Designing a minibinder for an Aha1-like domain

An asparagine in a loop, flanked by aromatic side chains and acidic helices, marks this site on the Activator of Hsp90 ATPase homologue 1/2-like C-terminal domain-containing protein from a Bacteroidia bacterium. All structures and binding outcomes here are computed, not measured.

Target: MSTGFVISMKYVLYGSPKQVYEALTDSGAIEQWSNSKGTLEAKKEGDFNWFDGWASGTVVAVDKNKSLQFTWKASNWGKKTKESMVNIQLNDHAAGTEVILTHADLPNADEQKKHRNGWVDYVLDPLNDYFSFKMAAN

Starting 74-residue binder: MRIEISIFYRARRLQIIIIIRDDDDDDDDDIIILITLNRAPGDPDKYTLSVSIYNSNLEVLAYVRVTFFLNLLQ

Co-folded model of the target and the binder:
Amino acid sequence: MSTGFVISMKYVLYGSPKQVYEALTDSGAIEQWSNSKGTLEAKKEGDFNWFDGWASGTVVAVDKNKSLQFTWKASNWGKKTKESMVNIQLNDHAAGTEVILTHADLPNADEQKKHRNGWVDYVLDPLNDYFSFKMAAN
Amino acid sequence: MRIEISIFYRARRLQIIIIIRDDDDDDDDDIIILITLNRAPGDPDKYTLSVSIYNSNLEVLAYVRVTFFLNLLQ
């Protein structure tokens, strides 16, 4: 049984699973929704780097348009801190995509609270702003 | 010339959308300016400002991004 700190949430994004998968893995799209440089190479052992390097890690597994699994280390974590693990599942939803997000092995309760709020504020809401901008501008 | 401005504010991010329309033309000549200001994760004093300029097809005409530090009241 894991004793690490975990985030588990569901969130509806206003894009199809294909559009969400592309937004998460295309560096041009990442820069637009995150307002920072980033990569998420959609292949086993691919590089993960978001927010100008603040979050970094390695891609563990991908299933195109369906799921992504990658490690996550914040730059302010000590070098001896075990990397955490992110799993993102993308399911069809009437409004677009239901994202099932699990972020496990966070190092403490403070980081759990910060990352729970951070996923909404820096990733999920910005992704919806991105999808809404593309729809409204057309 | 008509100018439409929309301002969106959420926790940690401000977006301003400016649409510049020609009074005598259809929307093929519209210019869209997106200004985004947000705080960086992990550093409360670090901010990123970007300005993107698009044509009506959402093709990027110009883009600039600046990262800076701003220490507001404690």

Each mutant is compared with the parent, the best design so far. Substitutions are always in the binder, and the residues they contact are the target's.

1. What happens with glutamate in place of Leu49, which grazes target Asn35, and leucine in place of Tyr63, which hydrogen-bonds to Glu31? The mutant ranks lower. Glu49 still grazes Asn35, while Leu63 packs on Glu31 without the bond. The lost hydroxyl or the added charge could be responsible.

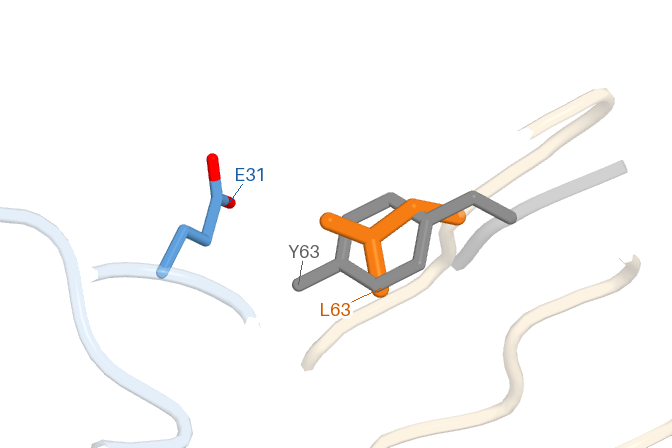
Leucine in place of Tyr63 near Glu31, with the old side chain gray, the new orange and target residues blue. In every panel, a dashed line is a polar contact in that particular model; the text follows the consensus of the predictions, so the two can differ.

2. Arg10, on the first strand, forms salt bridges with target Asp125 and Asp129. How does leucine fare there, alongside phenylalanine in place of Tyr63? Predicted affinity decreases. Leu10 only brushes Asp129, and Phe63 cannot hydrogen-bond to Glu31. Both remove polar partners from acidic residues, a plausible cost.

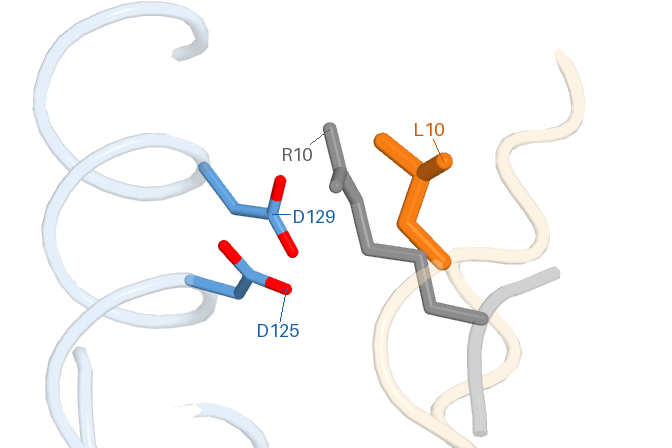
Leucine in place of Arg10, with target Asp125 and Asp129.

3. Loop residue Arg12 packs on target Asp121 and Tyr122 and pairs with the aspartate's charge. What does glutamine do in its place? The mutant ranks higher and becomes the parent. Gln12 keeps the packing and hydrogen-bonds to Tyr122. A shorter, neutral amide apparently suits this spot, even though Arg10 also loses its bridge to Asp125.

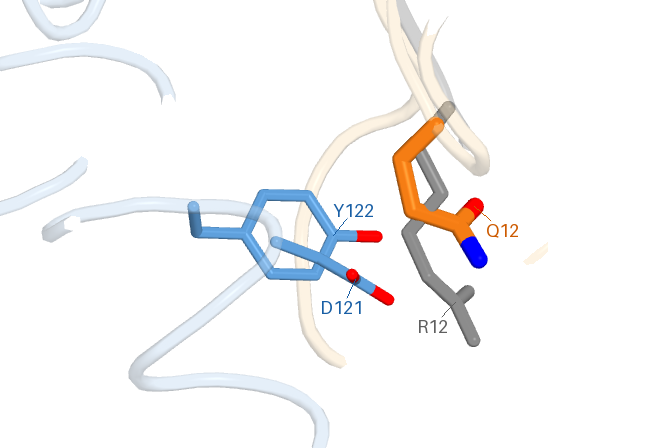
Glutamine in place of Arg12, with target Asp121 and Tyr122.

4. What follows from methionine in place of Arg10, arginine in place of Gln15 and leucine in place of Pro41? Arg10 bridges to target Asp129, Gln15 grazes it, and Pro41 packs on Phe51, Trp54 and Tyr122. Predicted affinity decreases sharply. Met10 packs on Asp125, Arg15 on Asp129 and Leu41 on the same aromatics. Losing the salt bridge or proline's rigidity may be to blame.

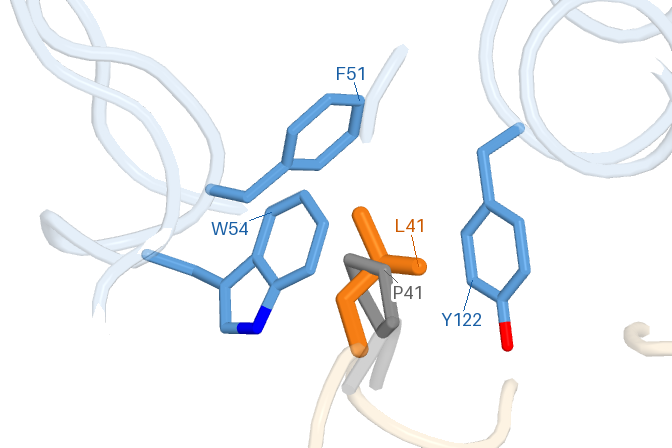
Leucine in place of Pro41, with target Phe51, Trp54 and Tyr122.

5. How does that aromatic patch take valine in place of Pro41 and aspartate in place of Gly42, which skims target Trp54? The mutant is expected to be a weaker binder. Val41 keeps proline's partners and Asp42 packs on Trp54. The loop may need its proline-glycine geometry, or a carboxylate may sit poorly against the ring.

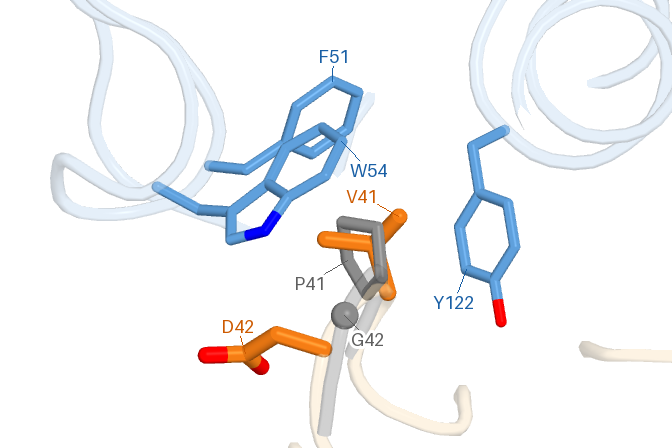
Valine in place of Pro41 and aspartate in place of Gly42, with target Phe51, Trp54 and Tyr122.

6. Ala11 grazes target Asp121, Asn38 hydrogen-bonds to Asn35, and Tyr63 to Glu31. What if they become proline, glutamine and valine, respectively? The ranking is essentially unchanged, and the parent stays. Pro11 still grazes Asp121, Gln38 reaches Tyr122 and bonds to the Ser34 backbone, and Val63 loses contact. Gains and losses may cancel.

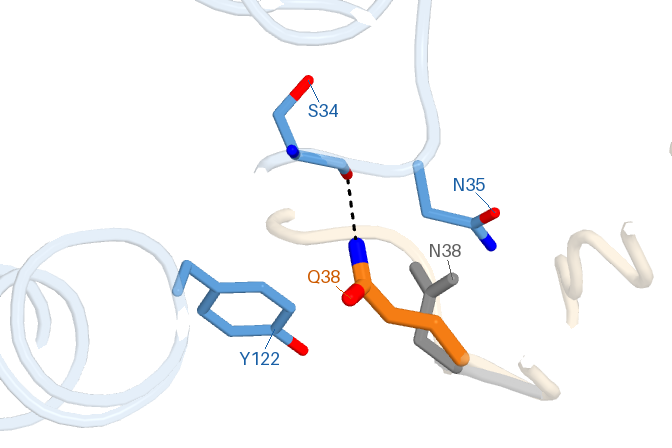
Glutamine in place of Asn38, with target Ser34, Asn35 and Tyr122.

7. What about glutamine in place of Asn38 again, now with serine in place of Arg13, which packs on target Pro126 and bridges to Asp129? This mutant ranks lower. Gln38 repeats its new contacts, but Ser13 holds none steadily. Losing arginine's reach and charge is the likelier cause.

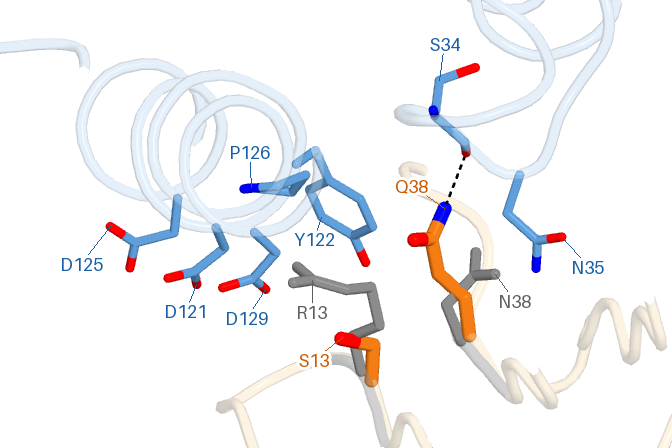
Glutamine in place of Asn38 and serine in place of Arg13, with target Ser34, Asn35, Tyr122, Pro126, Asp129 and neighbors.

8. Neither Phe8 on the first strand nor Asn57 in a loop steadily touches the target. What comes of isoleucine and histidine in their respective places? Predicted affinity increases, and both are carried forward. Ile8 just brushes Asp129 and His57 has no stable partner, so contacts do not explain the gain.

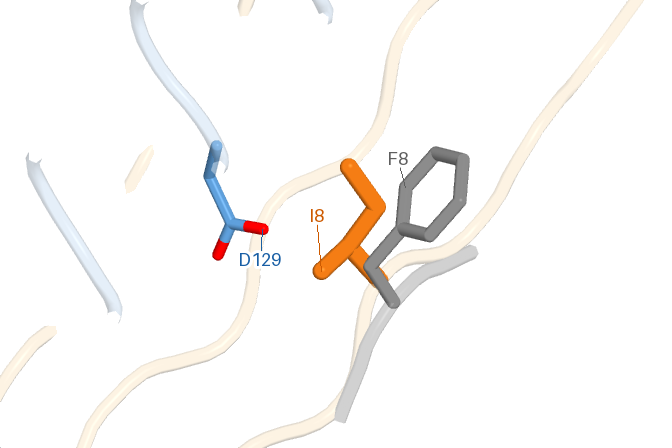
Isoleucine in place of Phe8, with target Asp129.

9. What is the effect of alanine in place of Gln15, a second-strand residue in faint contact with target Asp129? A weaker binder is predicted. Ala15 loses that touch, which seems too little to explain the result; alanine's poorer fit to strands may contribute.

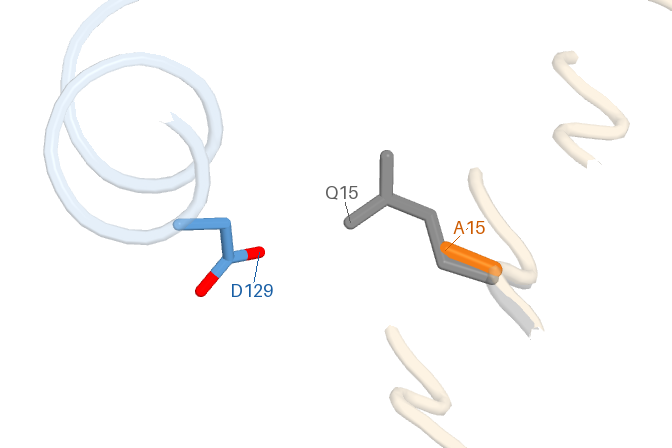
Alanine in place of Gln15, with target Asp129.

10. How does the binder fare with lysine in place of Gln15, near target Asp129, plus tyrosine in place of Pro41 and tryptophan in place of Gly42, both at the aromatic patch? It ranks far lower. The prediction settles on no reliable binding arrangement, so new contacts cannot be read. Two bulky rings may overcrowd the loop.

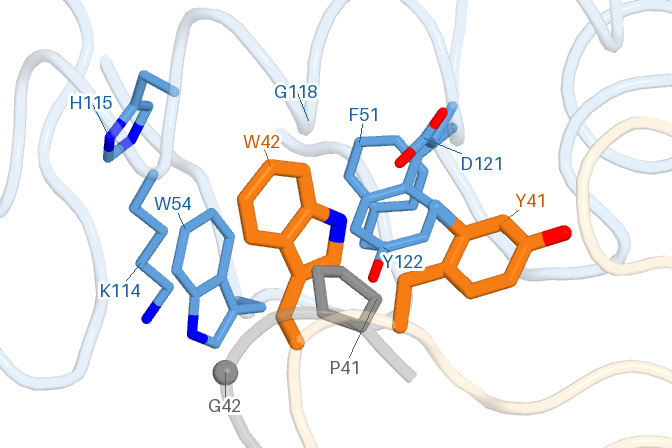
Tyrosine in place of Pro41 and tryptophan in place of Gly42, with target Phe51, Trp54, Tyr122 and neighbors.

11. Ala11 lies near target Asp121, Asn38 bonds to Asn35, and Ser52, on the fourth strand, has no steady contact. What do proline, glutamine and phenylalanine do in their respective places? The mutant is expected to be a stronger binder and becomes the parent. Pro11 packs on Asp121, Gln38 bonds to Asn35 and the Ser34 backbone while packing on Tyr122, and Phe52 covers Glu31 and Gln32. Binder Thr36 also gains a hydrogen bond to Asn35. The added packing and bonding probably help, but no substitution is isolated.

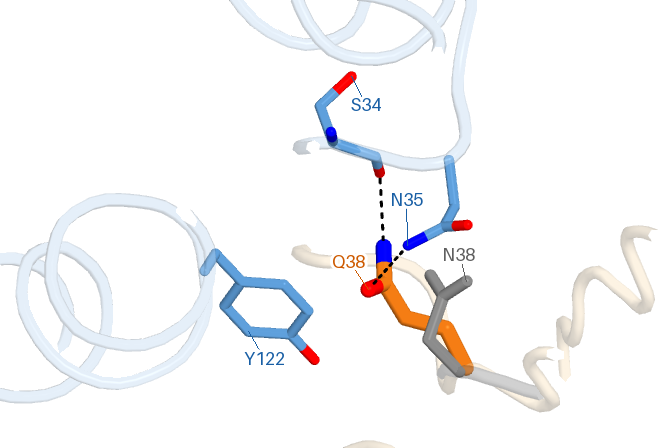
Glutamine in place of Asn38, with target Ser34, Asn35 and Tyr122.

12. What results from arginine in place of Ile19, which lacks steady contact, and alanine in place of Ser56, which skims target Ala137? Predicted affinity holds about level, and neither is kept. Both new residues only graze Ala137, with Arg19 also near Ala136, suggesting a tolerant rim.

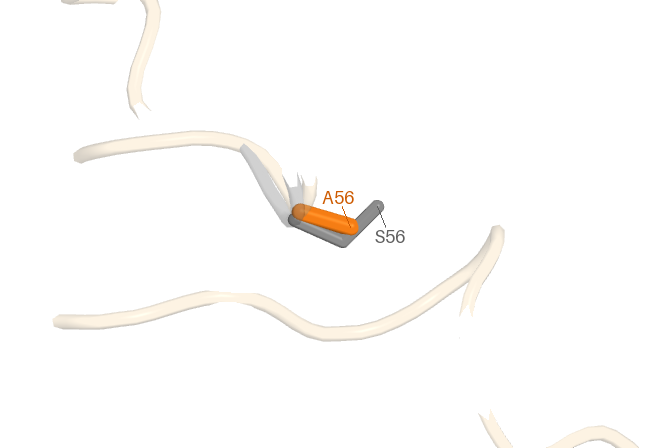
Alanine in place of Ser56, with no target residue close enough to draw.

13. Thr36, on the third strand, packs on and hydrogen-bonds to target Asn35. What happens with isoleucine in its place? The mutant ranks lower. Ile36 still packs but cannot bond, and binder Gln38 loses its bond to Asn35 too. That amide seems to favor polar neighbors.

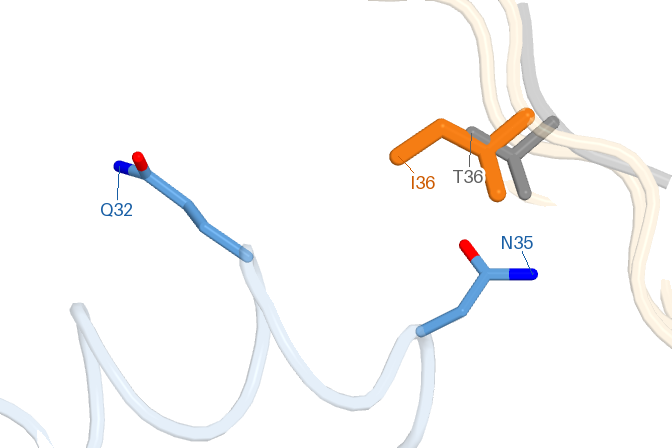
Isoleucine in place of Thr36, with target Gln32 and Asn35.

14. What about lysine in place of Gln12, which bonds to target Tyr122, with leucine in place of Val60, a loop residue grazing Gln32? Predicted affinity decreases. Lys12 trades the hydrogen bond for a salt bridge to Asp121, Leu60 loses contact, and binder Arg13 loses its bridge to Asp129. Either substitution could be responsible.

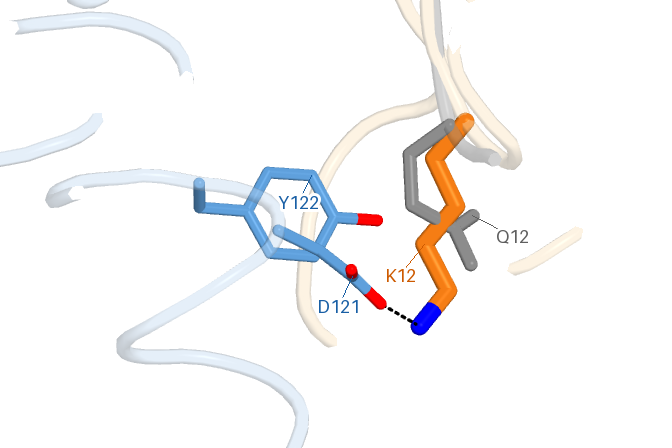
Lysine in place of Gln12, with target Asp121 and Tyr122.

15. And leucine in place of Val60 alone, beside target Gln32? It ranks lower too, so the previous drop cannot be pinned on lysine. Leu60 has no steady contact, and hydrogen bonds vanish from binder Thr36 to Asn35 and from Leu58 to the Lys134 contact point. The larger side chain may shift how the binder sits.

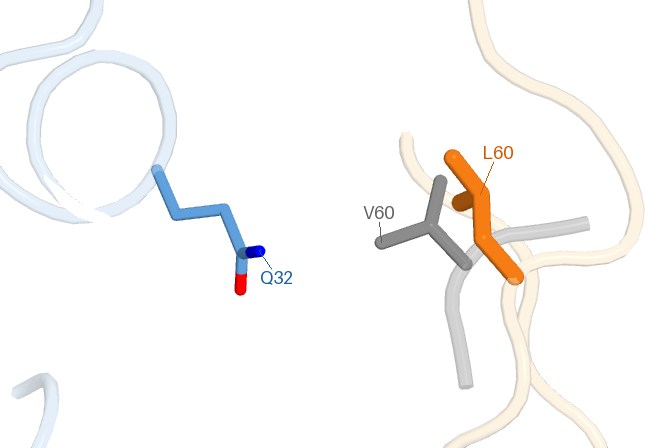
Leucine in place of Val60, with target Gln32.

16. What if leucine in place of Val60 comes with alanine in place of Leu58, which packs on target Phe133, Lys134 and Ala137? The mutant ranks about level with the parent and is not kept. Ala58 loses Ala137 but keeps the backbone hydrogen bond to Lys134, and Leu60 grazes Gln32. The smaller residue may make room for the larger, although Thr36 still lacks its bond.

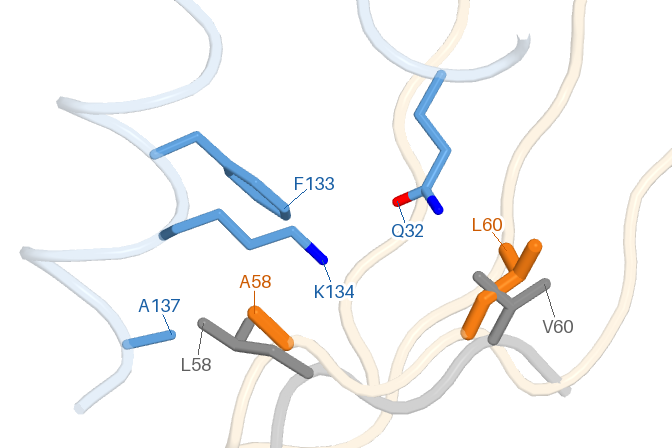
Alanine in place of Leu58 and leucine in place of Val60, with target Gln32, Phe133, Lys134 and Ala137.

The best design is mutant 11, carrying Ile8, Pro11, Gln12, Gln38, Phe52 and His57. It ranks far higher than the start, with a confidently predicted interface.

Final binder: MRIEISIIYRPQRLQIIIIIRDDDDDDDDDIIILITLQRAPGDPDKYTLSVFIYNSHLEVLAYVRVTFFLNLLQ

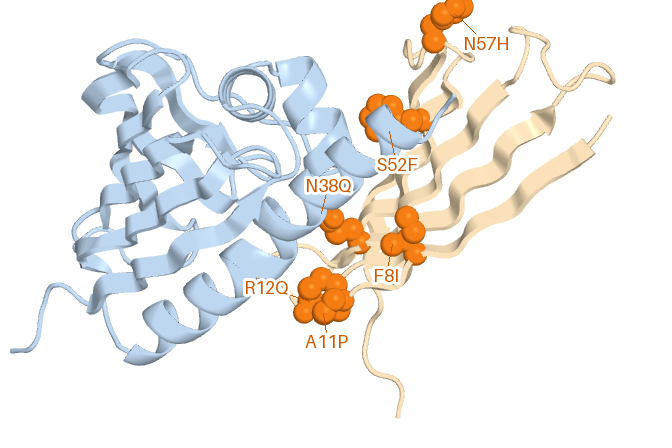
The final complex, with the target pale blue, the binder pale orange and substituted side chains as orange spheres.

The predictions favor hydrogen-bonding partners around target Asn35, supplied by binder Thr36 and Gln38, and arginines at binder positions 10 and 13 facing Asp129. Beside target Asp121 and Tyr122, neutral Gln12 is preferred to arginine. Compact Pro41, followed by Gly42, suits the target's Phe51, Trp54 and Tyr122. Binder Phe52 and Tyr63 lay rings against Glu31, while Ile17, Ile32, Tyr54 and Leu58 cover Phe133.

The same predictions argue against a hydrophobic residue at binder position 36, alanine at 15, and leucine at 60 while Leu58 remains. Removing Arg10 or Arg13 and enlarging the Pro41-Gly42 loop also look unfavorable, though those changes are only seen in combinations.